A tryptophan near the end of the target chain lay within a largely hydrophobic patch of strands and loops, with a pair of arginines to one side. This was the site where a nanobody (VHH) was modelled against an ASCH domain-containing protein from Microbacteriaceae. All structures and effects on binding described here were computed, not measured in a laboratory.

Target sequence: MRVAPDYTVESFGDSPRLADALLREVTHGAKRATAELATAFHADGDQLPRIGSHWIACDGRGHPAIIMRSTELRLATFNEVDEAFAYDEGEDDRTLASWRREHRRYWERTCAARGVEWSEDDEIVLERFRVVWPPEFAD

Starting nanobody: EVQLVESGGGLVQPGRSLTLSCAASGFTGSVFFMGWYRQAPGKQRELVAAIVGGRIYYADSVKGRFTISRDNAKNSIYLQMNSLRPEDTALYYCAALLLDPSDEIYWGQGTQVTVSS

Computed backbone of the complex, before any changes:
């Protein structure tokens, strides 16, 4: 019986520039959570993350920059995301207000790129993680 | 017991080549990351080259001169170091991370590379 690999290789965001910016928040800031639409995983044919699975996050040039391990996974809609998650995602000023503004912009853009309309009722995969590599940034 | 054993270090003249080997044993799962770090006296340890989930990384200072490869049957990685320079002088360490819940990075004891006339 073959065991499937328990890791994924992806970049943050939808562009090389955003990938580099969000990686900097992980390595030099407080980012320890991430959010993505469940439909985005399905559209790309990707497996959903699992608690204990590893994620190799690549920089904007496609080079491995950090390795993370998922520690918490939840499904929620846009309006169910709370202040604690926005704080742990560690982006912008770490408030729910900025989280909602920026993620609305992001998902409107990525859904439009897929030819679909984003809805606040769409399910979001909310993930918390630890950094496990490289040692200088590991938790 | 997890063990990483480096070999292949030595004294060489500038412009010459060396191959480092790192043999891994005692692992109970798949190796997720394996790579080479180096540390020169008075400097911080730096990542030189790595295989991470099937992707290859090189530090800018060695790109084009060093090649990392893996032999999965032997649980070993290799670092082919060509066109060696005096600034490549360092203690070279193998490091590994498993696909397991420990999240520990395992380190070898190191093998010395000295590039000198």
């Amino acid at each position: 019986m073959r065991v499937a690999p328990d890791y994924t290789v992806e970049s943050f965001g939808d562009s090389p520039r955003l990938a580099d910016a969000l990686l900097r928040e992980v390595t030099h800031g407080a980012k320890r959570a991430t959010a993505e639409l469940a439909t985005a995983f399905h559209a790309d044919g990707d497996q959903l993350p699992r608690i204990g699975s590893h994620w190799i996050a690549c920089d904007g040039r496609g080079h491995p920059a950090i390795i993370m391990r998922s520690t918490e996974l939840r499904l929620a809609t846009f309006n169910e995301v709370d202040e604690a998650f926005a704080y742990d995602e560690g982006e912008d000023d770490r408030t729910l207000a900025s989280w909602r503004r920026e993620h609305r912009r992001y998902w409107e853009r990525t859904c439009a790129a897929r030819g679909v309309e984003w809805s606040e009722d769409d399910e979001i995969v909310l993930e918390r993680f630890r950094v496990v590599w490289p040692p200088e940034f590991a938790d | 017991e997890v063990q990483l054993v480096e070999s292949g270090g030595g004294l060489v003249q500038p412009g010459r080549s060396l191959t480092l080997s790192c043999a891994a044993s005692g692992f109970t799962g798949s190796v997720f990351f394996m790579g080479w770090y180096r540390q020169a006296p008075g400097k911080q340890r730096e990542l030189v080259a790595a295989i991470v989930g099937g992707r290859i990384y090189y530090a800018d200072s060695v790109k084009g001169r060093f090649t990392i490869s893996r032999d999965n049957a032997k649980n070993s990685i290799y670092l082919q170091m060509n066109s060696l320079r005096p600034e490549d002088t360092a203690l070279y360490y193998c490091a590994a991370l498993l696909l397991d819940p420990s999240d520990e990075i395992y380190w070898g004891q190191g093998t010395q590379v000295t590039v000198s006339s």

Numbering runs sequentially along each chain and follows no antibody scheme, and residues belong to the binder unless marked as the target's. At the start, F32 in CDR1 lay against target Y7, H54, I56 and I67, while F33 and the framework residues Y37 and L47 met the tryptophan, target W133. V52 in CDR2 covered target I56, P64 and I67, and D103 in CDR3 paired with target R69 and R130.

L99P: predicted binding held steady relative to the starting design. This CDR3 leucine had rested on target Y7 and H54, whereas proline made no lasting contact, and F32 also left target I56. Those contacts apparently mattered little here, and the change was not kept.

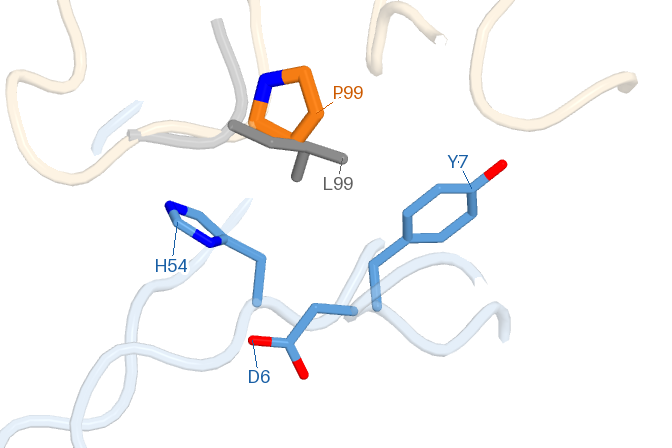
L99P beside target D6, Y7 and H54, with the old side chain in gray, the new one in orange and target residues in blue. Here and below, any dashes link polar atoms that lie close in one sampled model; the discussion ignores those that don't recur across predictions.

The short version for I105L was no expected change in binding. Both isomers sat against target P135, suggesting that this CDR3 position accepted either shape. D100 gained a salt bridge to target R69 while L97 lost target I67, and isoleucine stayed.

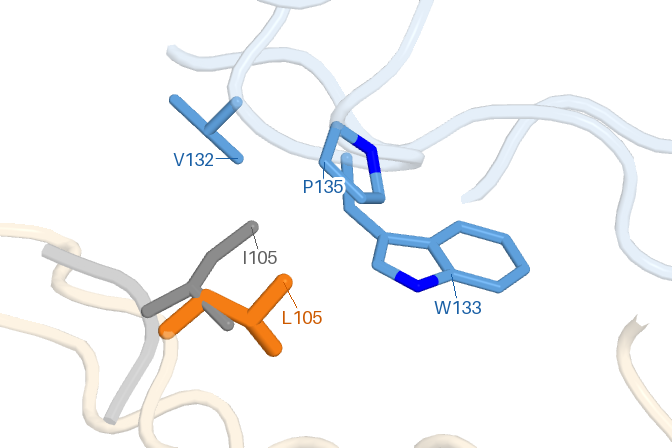
I105L near target V132, W133 and P135.

With R55A in place, the target was predicted to be engaged worse than by the starting design. The CDR2 arginine had leaned on target V9, and the mutant could not be placed with confidence. A methyl group may have offered too little at this edge of the site, so far as could be judged without a reliable structure.

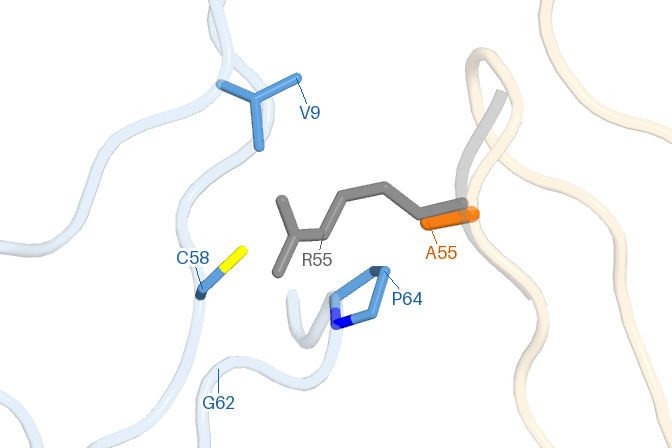
R55A with target V9, C58, G62 and P64.

D103Y probably made no difference to modelled binding. Tyrosine gave up the salt bridges to target R69 and R130 but kept a hydrogen bond to target H54 and contact with target V132. The nanobody shifted, loosening the framework's hold on target W133 while gaining hydrogen bonds to target Y7 and V9 and a salt bridge from R55 to target E10. Gains and losses may have cancelled, and aspartate was retained.

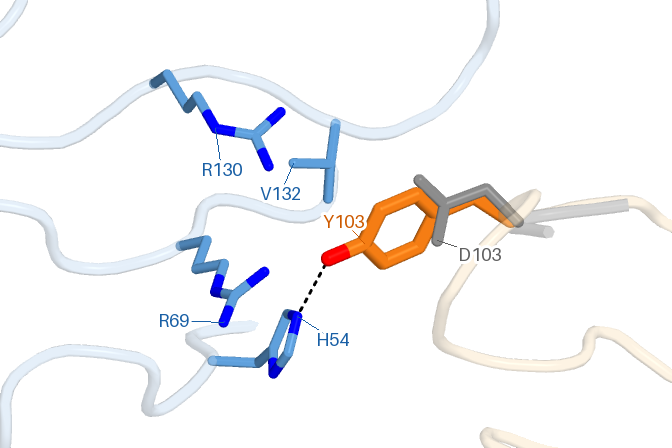
D103Y among target H54, R69, R130 and V132, with the old binder laid onto the new pose.

D103L: predicted binding deteriorated against the starting design, and no reliable arrangement emerged. Leucine can form neither aspartate's salt bridges nor the hydrogen bond to target H54 that aspartate and tyrosine shared. The position therefore seemed to need a polar group, though not necessarily a charge.

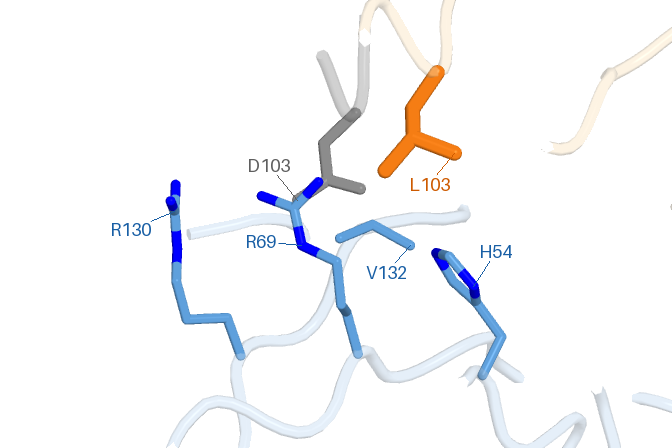
D103L among target H54, R69, R130 and V132.

For F33M, the short version was better predicted binding, and this mutant became the best design so far. Methionine lay on target W133 as phenylalanine had, and V52 now reached that ring too. A flexible thioether may have fitted around the indole more easily than a rigid phenyl ring, leaving room for the valine.

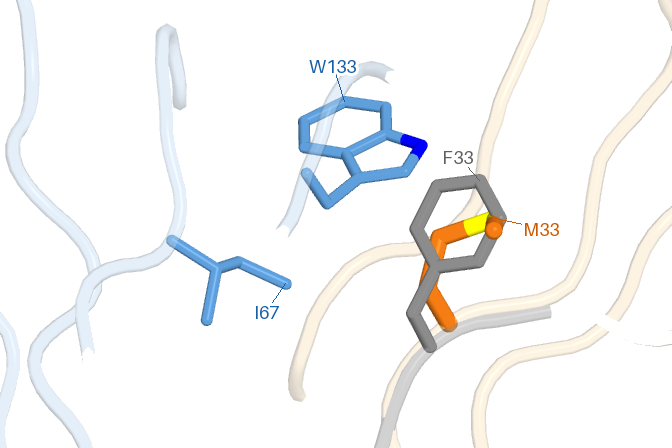
F33M beside target I67 and W133.

With L97Y added, modelled engagement was far worse than with F33M alone. In that design the CDR3 leucine only grazed target I67, V132 and W133, and tyrosine yielded no trustworthy placement. Light contact need not mean spare room, and the longer, polar-tipped ring may simply not have fitted.

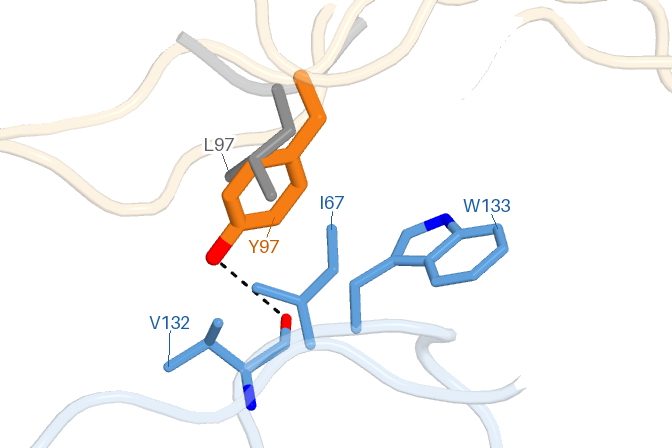
L97Y facing target I67, V132 and W133.

F32L was predicted to improve binding, and it was carried forward with F33M. Leucine met the same target residues, Y7, H54, I56 and I67, while R55 gained a hydrogen bond to the backbone of target G62 and L99 gained contact with target Y7. The smaller hydrophobic side chain may have let the neighbouring loops settle more closely.

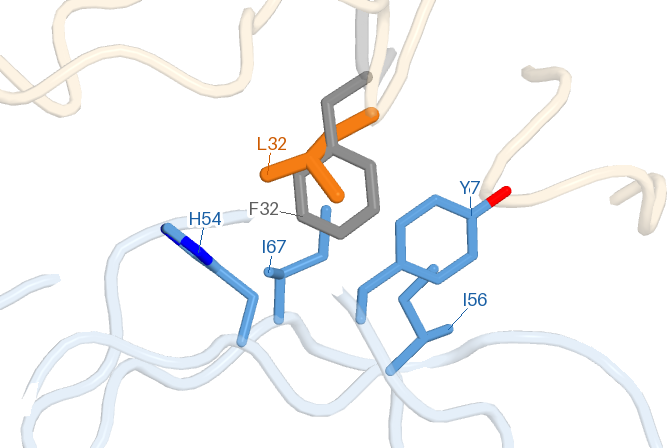
F32L against target Y7, H54, I56 and I67.

Y57V: predicted binding improved over the best design so far, and the change was kept. The CDR2 tyrosine had by then rested on target P64, which valine hardly brushed, and L47 also lost contact with target W133. The contacts did not explain the gain.

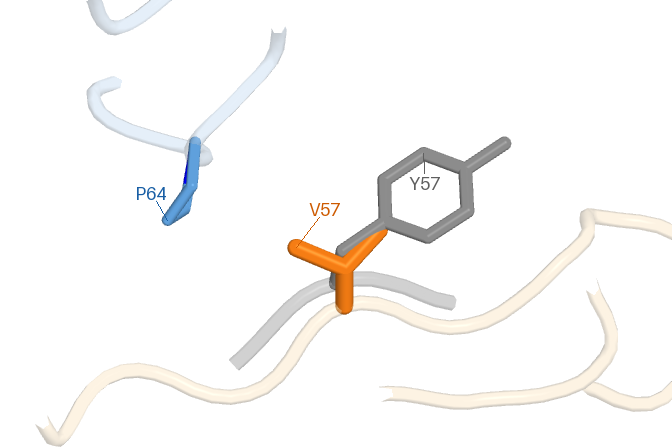
Y57V next to target P64.

In short, A50I meant worse expected binding than F32L/F33M/Y57V, the best design so far. This CDR2 alanine had scarcely reached target W133. Isoleucine pressed against it, and L32 picked up target I56, but V52 lost target W133 and R55 lost target V9. The branched side chain may have won its contact at its neighbours' expense.

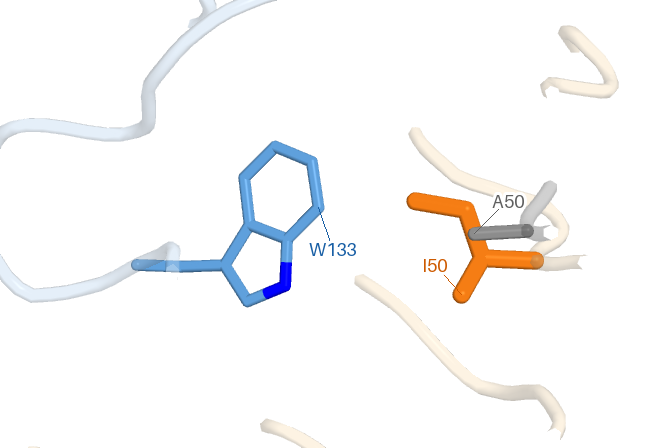
A50I beside target W133.

With A50W in place, the target was predicted to be engaged about as well as by the best design so far. Tryptophan spread across target P64, A65, I67 and W133, but V52 lost target I67 and W133, and Y37 moved its hydrogen bond from target W133 to target E136. Unlike isoleucine, the broad ring perhaps replaced as much as it displaced. Alanine stayed.

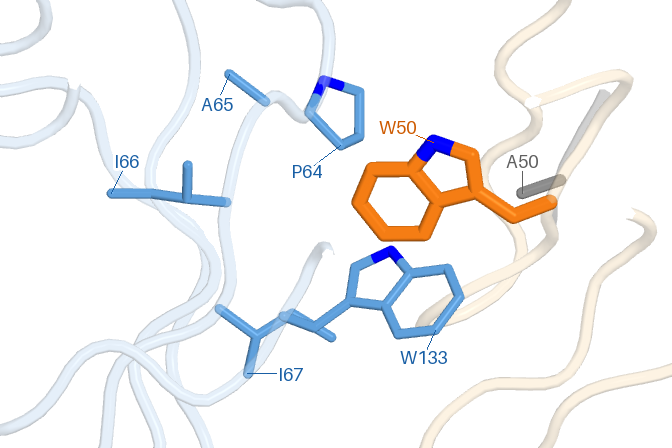
A50W with target P64, A65, I66, I67 and W133.

V52Y was predicted to impair binding severely. Tyrosine retained valine's contacts with target I56, P64, I67 and W133 and even hydrogen-bonded to the last, while I105 came away from target P135. These contacts alone did not account for so large a drop, although crowding by a bulky ring was a plausible cause.

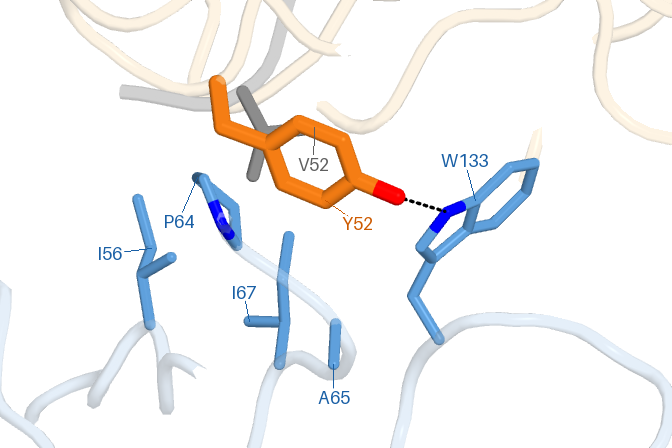
V52Y among target I56, P64, A65, I67 and W133.

R55S: computed binding held level with the best design so far, which kept its arginine. Serine still touched target P64 but lost target V9 and the hydrogen bond to target G62. Length and charge thus seemed dispensable here. Alanine's poorer showing could have reflected its lack of polarity or the earlier design in which it was tried.

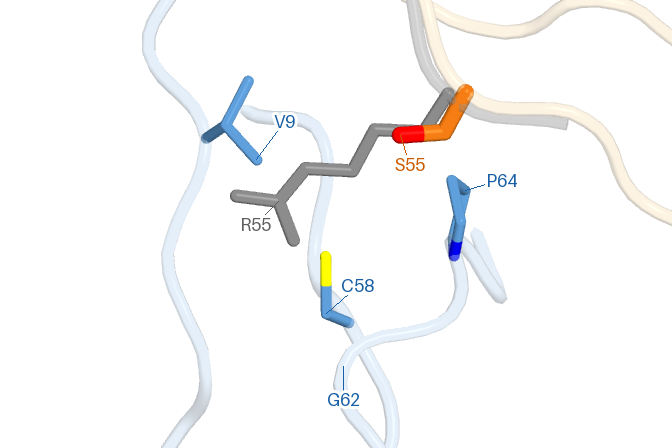
R55S with target V9, C58, G62 and P64.

The verdict on L32Y was worse predicted binding than the best design so far. Tyrosine stayed on target Y7 and H54 and hydrogen-bonded to the histidine, but it lost target I67, and L99 lost target H54. That bond, and another from the P101 backbone to target R69, apparently did not repay the lost packing.

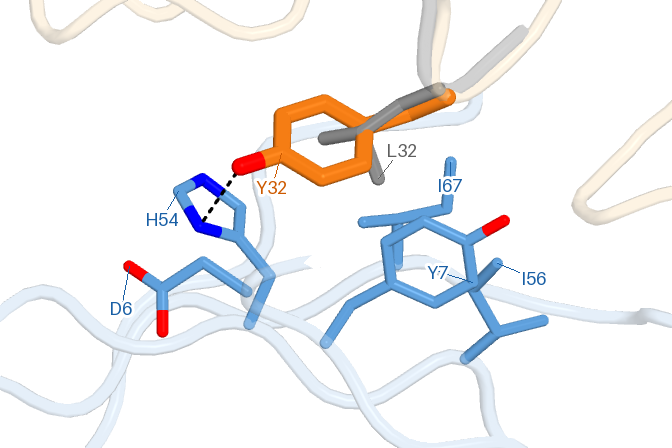
L32Y near target D6, Y7, H54, I56 and I67.

With V52F in place, predicted engagement fell far below that of the best design so far. Phenylalanine held target I56, P64 and W133 but not I67, and the nanobody shifted, bringing F27 and S30 onto the target's N-terminus. L32, R55 and L99 all lost contacts. Since both aromatic replacements fared so poorly, ring bulk was a likelier culprit than tyrosine's hydroxyl.

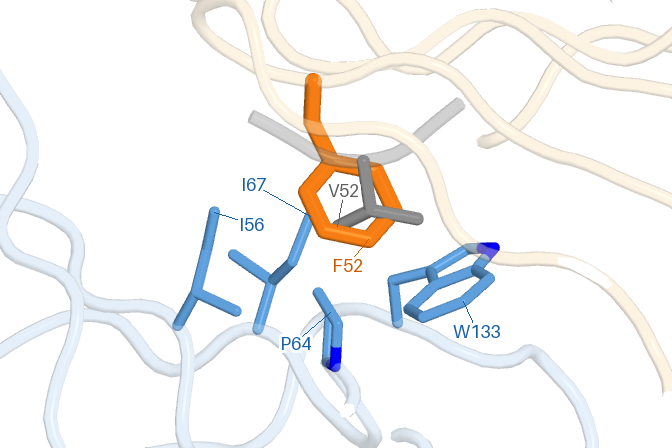
V52F among target I56, P64, I67 and W133.

L32N was predicted to weaken binding relative to the best design so far. Asparagine kept target Y7 but let go of target H54 and I67, and L97 also left target I67. Because asparagine is close to leucine in shape, the result pointed to a need for hydrophobic character.

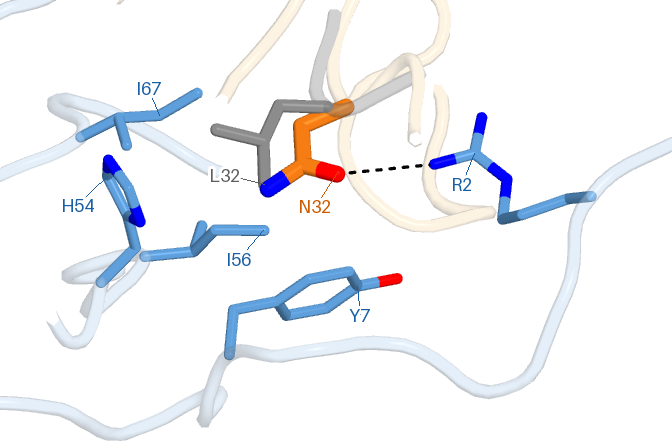
L32N near target R2, Y7, H54, I56 and I67.

L32F: predicted binding declined against the best design so far. The restored phenylalanine touched target I56 as well as target Y7, H54 and I67, but R55 lost its hydrogen bond to target G62. This mirrored the earlier F32L result and supported the idea that size at position 32 affected how CDR2 sat.

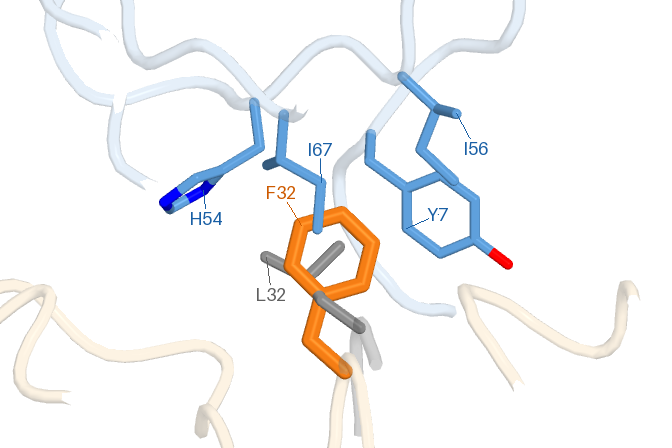
L32F against target Y7, H54, I56 and I67.

The best design overall was F32L/F33M/Y57V. Its predicted binding was far better than that of the start, and its interface was modelled with moderate confidence.

Final nanobody: EVQLVESGGGLVQPGRSLTLSCAASGFTGSVLMMGWYRQAPGKQRELVAAIVGGRIVYADSVKGRFTISRDNAKNSIYLQMNSLRPEDTALYYCAALLLDPSDEIYWGQGTQVTVSS

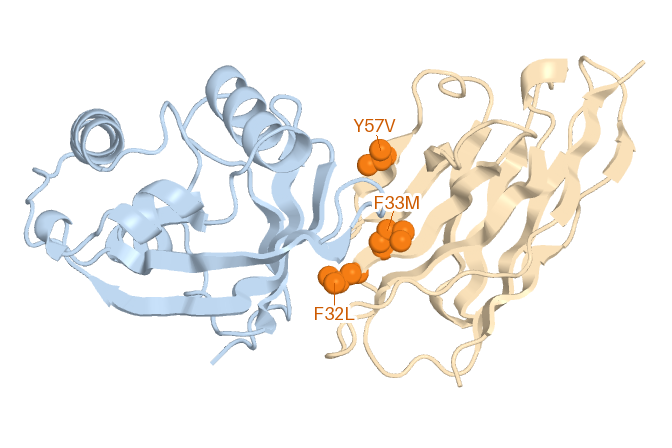
The final complex, with the target in pale blue, the binder in pale orange and side chains that differ from the start as orange spheres.

The predictions favored modestly sized hydrophobic side chains at the centre of the interface: leucine at 32 against target Y7, H54 and I67, methionine at 33 on target W133, and valine at 52 spanning target I56, P64, I67 and W133. Position 103 did best with a group able to hydrogen-bond to target H54, and aspartate also paired with target R69 and R130. Y37, I105 and W107 gathered around target P135, though Y37 and W107 were never varied. Valine was preferred to tyrosine at 57, while tryptophan at 50, serine at 55, proline at 99 and leucine at 105 were tolerated without benefit.

Above all, the predictions argued against aromatic rings at 52 and tyrosine at 97. They also disfavored aromatic or polar residues at 32, isoleucine at 50, alanine at 55 and leucine at 103. On this target, a side chain that fitted alongside its neighbours generally seemed to serve predicted binding better than a larger one that added contacts of its own.